Q: The target is acyl carrier protein: MNQEIFEKVKKIVVEQLEVDPDKVTPDATFAEDLGADSLDTVELVMALEEEFDIEIPDEVAETIDTVGKAVEHIESK

The starting binder is a nanobody: QVQLVESGGGLVQAGGSLRLSCAASGSDVNFDLMGWYRQAPGKQRDFLAVILGEGRTRYADSVKGRFTISRDNAKNTAYLQMNSLKVEDTAVYYCAADDRSRGIEKYWGQGTQVTVSS

This is the structural model for those sequences.
Amino acid sequence: MNQEIFEKVKKIVVEQLEVDPDKVTPDATFAEDLGADSLDTVELVMALEEEFDIEIPDEVAETIDTVGKAVEHIESK
Amino acid sequence: QVQLVESGGGLVQAGGSLRLSCAASGSDVNFDLMGWYRQAPGKQRDFLAVILGEGRTRYADSVKGRFTISRDNAKNTAYLQMNSLKVEDTAVYYCAADDRSRGIEKYWGQGTQVTVSS
């Protein structure tokens, strides 16, 4: 897992969800572990798209349920 | 107190159009996000579209190309233009907004019914 990408994603997650940085691990679920609701999730996806200059289709966004999966998607081309 | 009030719902034939409005009252804040969701009977509330304060938008695949979200920040109002309506678009449509300037504050409207007849 690319550590530079993980640290950028972690900073965004901490800022957007106002969660303890120590809770943001690759296995952490956005909904259950980090408390994200539907509004949080949409806004988080848009923040990731802007930071990394990428597009995340809905069908892909629905599969991204953990921090690690978000990093994996961003690492892919 | 902040209140979101939806309007513009109603009965329309398939293939028709409606324009929903969501007016925020009781606040002068610029919301970081305004958006639209819907809930059909017996189903979960589904994401449709959002627009950020600076104008970036995101749409659900199911409505992309048919629905357009916009906002008028001076009126603190969001709009959803719905074209080419289908019977499966029948639902209660909810406006949502958030403000993240002093922690996370989220608001939902009470909903407006949209019924698309064949």

How does it sit on the target?

A: Numbered sequentially along each chain, it covers an acidic, largely helical surface. Binder Tyr37, Phe47, Val50 and Leu52 lie along the target's hydrophobic Leu39, Val42 and Met46. Around them, binder Arg56, Arg58, Arg100 and Lys106 form salt bridges. All structures and outcomes here are computed predictions, not measurements. Each mutant is compared with the reference, the best design so far.

Q: What does Arg100Lys do in CDR3?

A: It gives a poorer predicted binder. Arginine bridges to target Asp40 and Glu43 and hydrogen-bonds to the Gln16 backbone. Lysine, with a single charged amine at its tip, keeps only the Glu43 salt bridge.

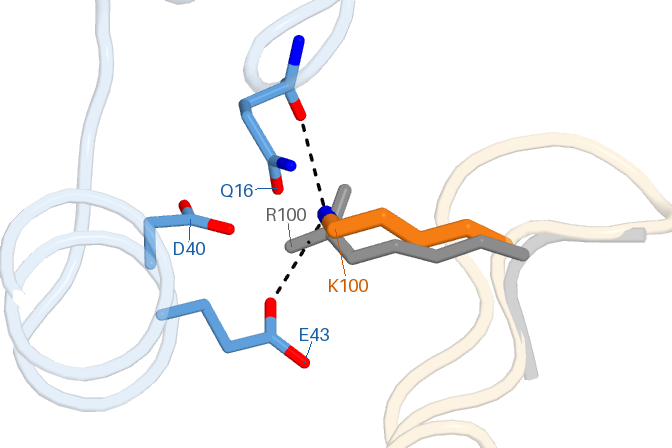
Arg100Lys beside target Gln16, Asp40 and Glu43, with the old side chain gray, the new one orange and target residues blue. Throughout, dashed lines are the polar contacts of just the one model drawn; the text counts only contacts that most of the models share.

Q: And Leu52Ile in CDR2?

A: The modelled interaction gets much weaker. Both residues rest against target Met46, but binder Tyr37 and Asp61 lose hydrogen bonds to target Ser38 and Asp58. Branching nearer the backbone may shift the fit.

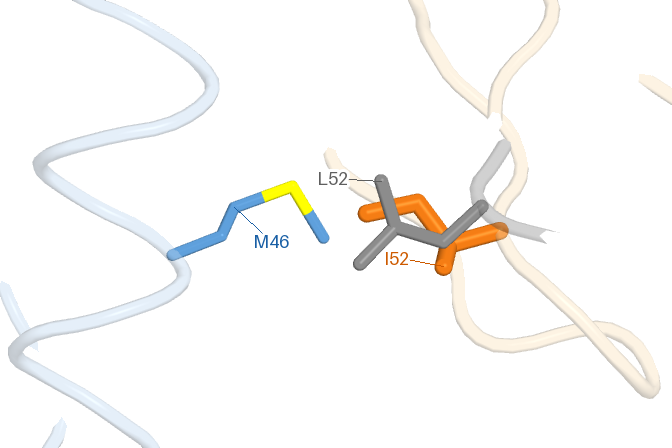
Leu52Ile beside target Met46.

Q: How does Gly103Ala fare in CDR3?

A: It is inferior by the score. Either residue only grazes target Glu18, but packing is lost between binder Arg56 and target Glu50, and between binder Ala96 and target Leu39. The loop may need glycine's flexibility.

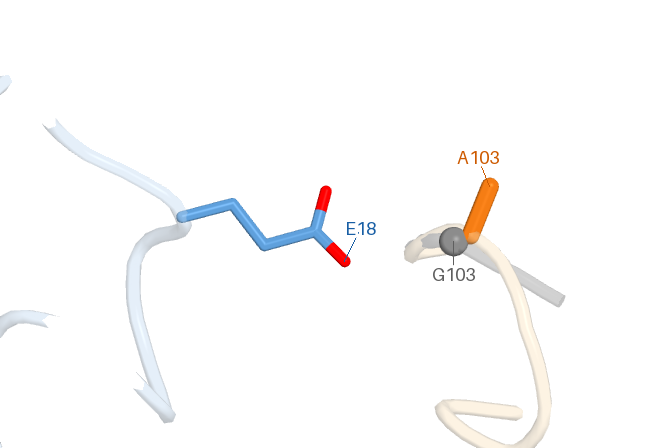
Gly103Ala near target Glu18.

Q: What about Lys106Tyr, also in CDR3?

A: This mutant is far less likely to bind, by the model. Lysine lies against target Asp37 and Leu39 and pairs its charge with Asp37 and Asp40. Neutral tyrosine cannot form those salt bridges, and the mutant has no reliable placement.

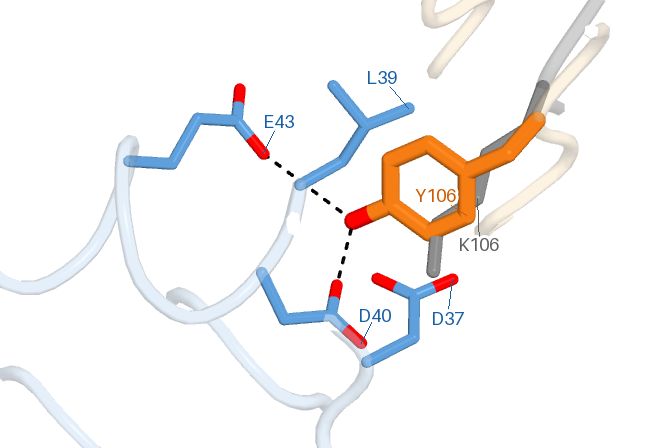
Lys106Tyr with target Asp37, Leu39, Asp40 and Glu43.

Q: And Lys106Arg?

A: It is a much poorer predicted binder, with an uncertain pose. Positive charge alone seems insufficient, and arginine's broad tip may not fit where lysine meets the target's aspartates.

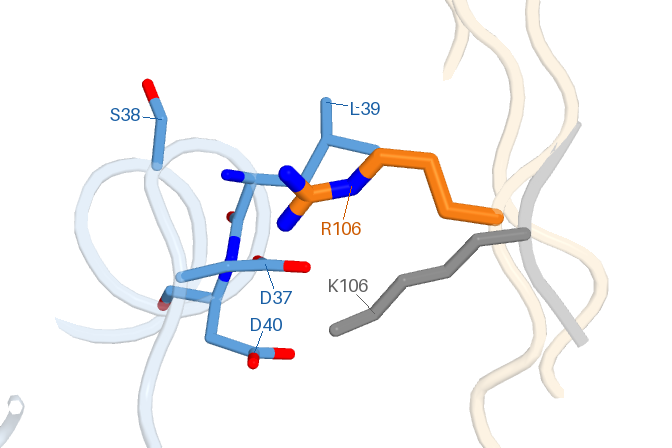
Lys106Arg laid onto the reference pose, with target Asp37, Ser38, Leu39 and Asp40.

Q: What happens with Arg58Ala in CDR2?

A: The mutant is far inferior by the score. Arginine covers target Met46, forms salt bridges with Glu49 and Asp58, and hydrogen-bonds to the Ile56 backbone. A methyl group offers neither that reach nor that charge, which probably explains why no dependable pose emerges.

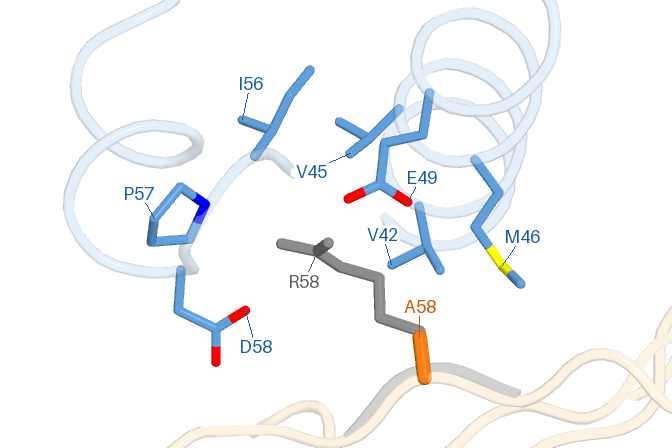
Arg58Ala laid onto the reference pose, with target residues including Met46, Glu49, Ile56 and Asp58.

Q: How about Leu33Gln in CDR1?

A: Predicted binding weakens sharply. Leucine leans against target Glu43, while the glutamine mutant cannot be placed with confidence. A nonpolar side chain may suit this spot despite its acidic neighbor.

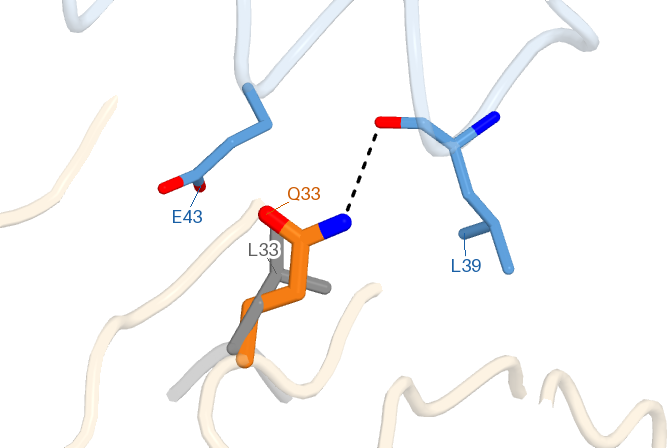
Leu33Gln near target Leu39 and Glu43.

Q: And Leu33Tyr?

A: That is a poorer predicted binder. Tyrosine still meets target Glu43, but binder Tyr37 and Asp61 lose hydrogen bonds, and binder Asp98 comes near the like-charged target Asp40. The larger ring may displace the interface, despite some added CDR3 packing.

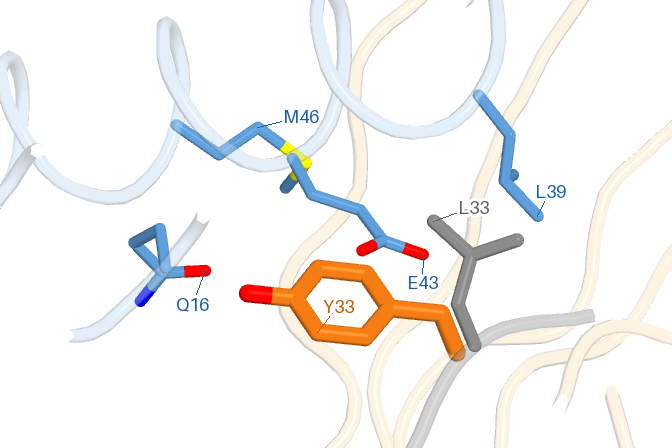
Leu33Tyr with target Gln16, Leu39, Glu43 and Met46.

Q: What does Val50Leu do in CDR2?

A: By the model, binding becomes far less likely. Valine nestles against target Val42 and Met46. Leucine is also hydrophobic but may be too long, though the mutant's pose is too uncertain to show a clash.

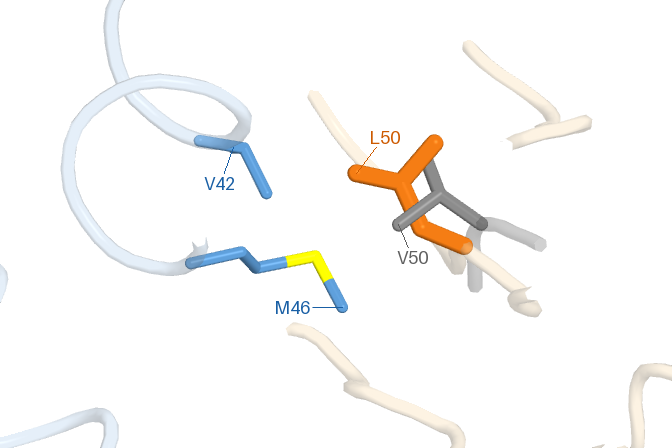
Val50Leu beside target Val42 and Met46.

Q: What about Arg100His in CDR3?

A: It is a better predicted binder and becomes the reference. A hydrogen bond to target Glu43 replaces arginine's contacts with Gln16, Asp40 and Glu43. The compact ring may suit the loop better than arginine or lysine, but the contacts alone do not explain the gain.

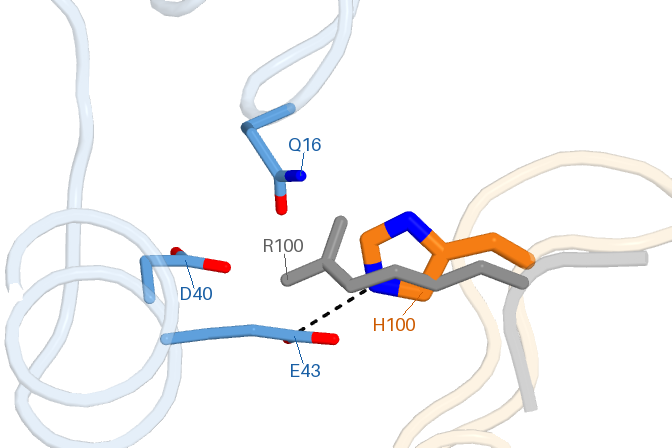
Arg100His with target Gln16, Asp40 and Glu43.

Q: With His100 carried forward, how does Asp98Gly fare in CDR3?

A: The modelled interaction gets far weaker. Aspartate sits near the like charge of target Glu43, whereas glycine just brushes Leu39, and binder Asp32 now approaches that glutamate. Asp98 may support the loop's shape despite the apparent repulsion.

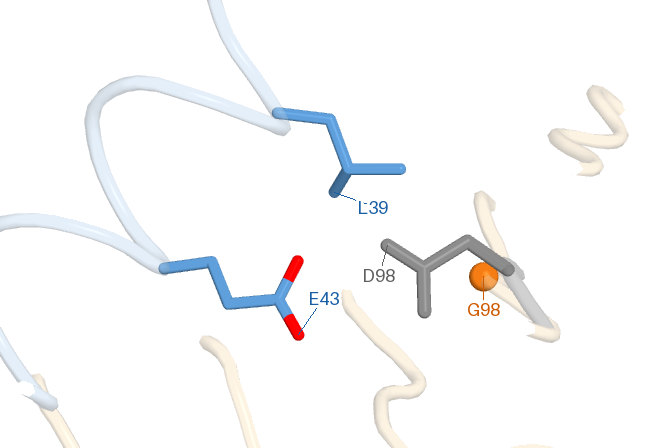
Asp98Gly near target Leu39 and Glu43.

Q: And Leu33Arg in CDR1?

A: It is far inferior by the score. Leucine's contact with target Glu43 could in principle become a salt bridge, but no trustworthy pose appears. As with glutamine and tyrosine, the replacement may be too polar or bulky.

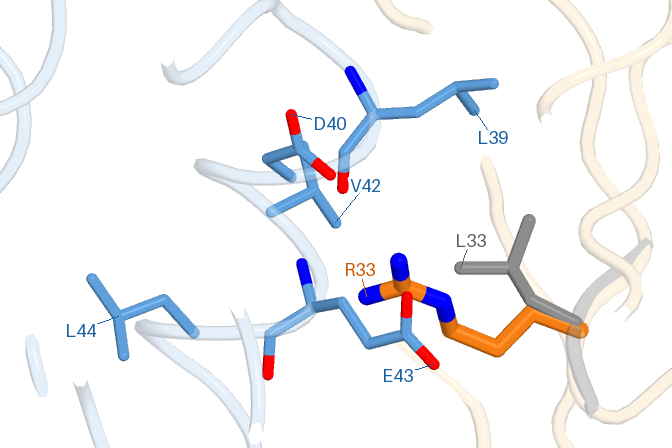
Leu33Arg laid onto the reference pose, with target residues including Leu39, Asp40 and Glu43.

Q: What does Lys106Arg do alongside His100?

A: Again the mutant is much less likely to bind, by the model. Lysine still bridges target Asp37 and Asp40 in the reference, and arginine again leaves the pose unresolved.

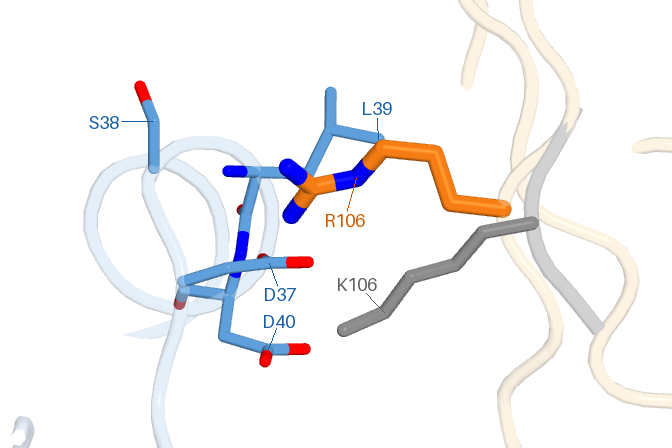
Lys106Arg laid onto the reference pose, near target Asp37, Ser38, Leu39 and Asp40.

Q: How about Leu52Asp in CDR2?

A: It makes a far poorer predicted binder. Aspartate still touches target Met46, but binder Arg56 loses its hydrogen bond to that residue's backbone, and binder Lys106 loses its packing with target Leu39. A carboxylate is probably a poor partner for methionine's nonpolar side chain.

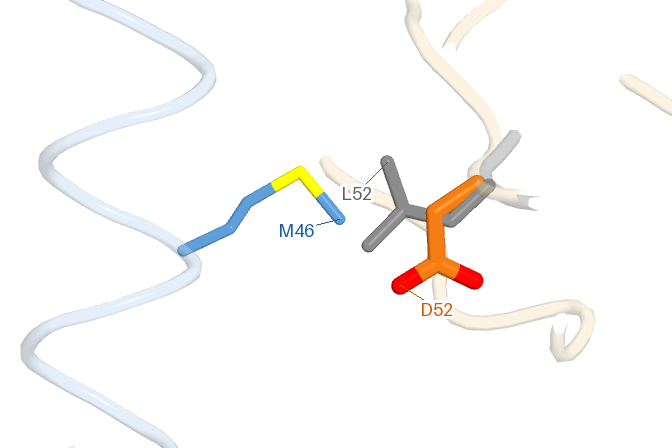
Leu52Asp beside target Met46.

Q: What happens with Ile104Asp in CDR3?

A: The modelled interaction weakens greatly. Isoleucine lies against target Leu17 and Glu18. Aspartate gives up that packing and puts a negative charge near Glu18, which likely outweighs a new hydrogen bond from binder Tyr37 to the backbone of target Leu39.

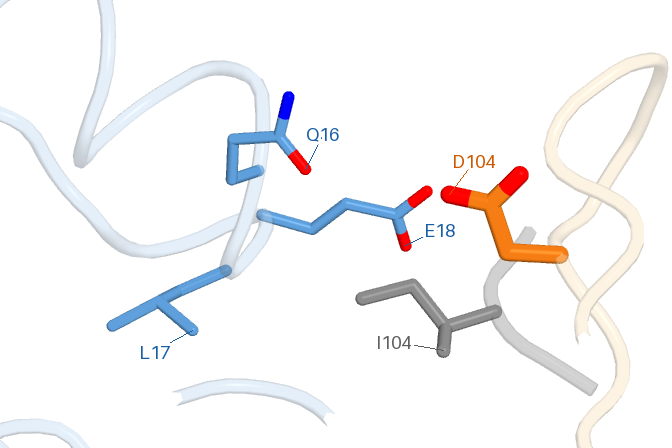
Ile104Asp with target Gln16, Leu17 and Glu18.

Q: And Ile104Arg?

A: By the score, it is inferior. Arginine keeps the packing, hydrogen-bonds to the backbones of target Gln16 and Leu17, and forms a salt bridge with Asp40. Those gains do not explain the decline, though binder Asp98 moving near target Asp40 may contribute.

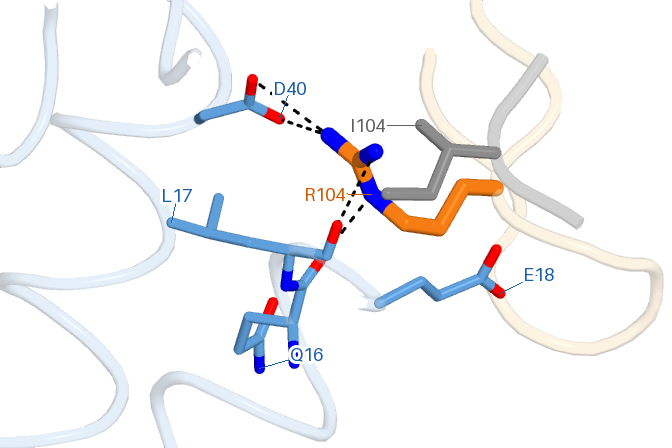
Ile104Arg with target Gln16, Leu17, Glu18 and Asp40.

Q: How does Lys106Ser fare?

A: The model finds it much less likely to bind. Serine hydrogen-bonds to target Asp37 but loses lysine's salt bridges and its contact with Leu39. Taken with tyrosine and arginine, this suggests the site needs both charge and a long, slender shape.

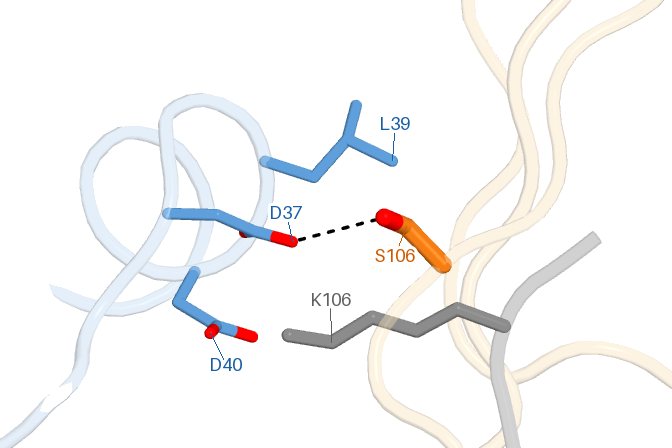
Lys106Ser near target Asp37, Leu39 and Asp40.

Q: What about Tyr59Ile in CDR2?

A: The modelled interaction gets stronger, and this mutant becomes the reference. Tyrosine only skims target Asp58, and isoleucine makes no consistent target contact. Nearby, binder Asp61 gains a hydrogen bond to the backbone of target Asp58, so the benefit may be indirect.

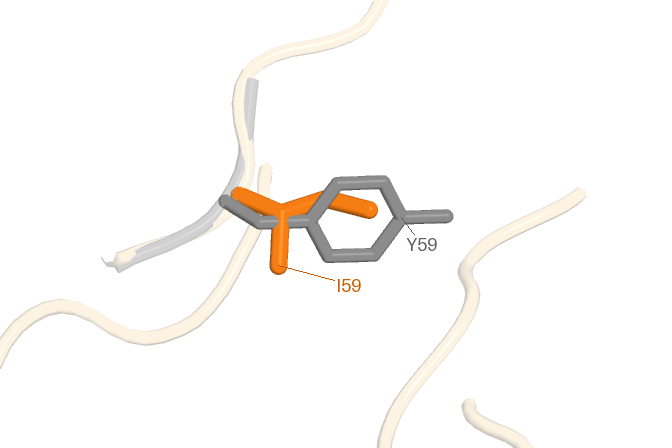
Tyr59Ile, with no target residue close enough to be drawn.

Q: Which design is best overall?

A: The one carrying Arg100His and Tyr59Ile, a far better predicted binder than the start, with a confidently modelled interface.

Its sequence is: QVQLVESGGGLVQAGGSLRLSCAASGSDVNFDLMGWYRQAPGKQRDFLAVILGEGRTRIADSVKGRFTISRDNAKNTAYLQMNSLKVEDTAVYYCAADDHSRGIEKYWGQGTQVTVSS

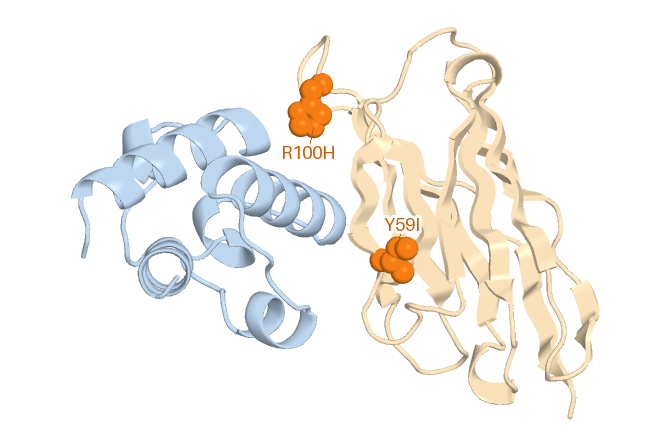
The final complex, with the target pale blue, the binder pale orange, and binder Ile59 and His100 side chains as orange spheres.

Q: What does this target want from a binder?

A: The predictions favor a closely fitted hydrophobic center with positive charges around it. Binder Tyr37, Phe47, Val50 and Leu52 cover target Leu39, Val42 and Met46, while binder Leu33 and Ile104 do best as nonpolar residues even beside glutamates. Binder Lys106 pairs with target Asp37 and Asp40, and binder Arg58 with target Glu49 and Asp58. The model also prefers histidine at binder position 100 and isoleucine at 59, with Asp98 and Gly103 retained.

It disfavors reshaping the binder's side chains at 50, 52 or 106, removing Arg58, and placing acids at 52 or 104. Although the target is acidic, adding arginine at 33 or 104 lowers predicted binding, so fit appears to matter as much as charge.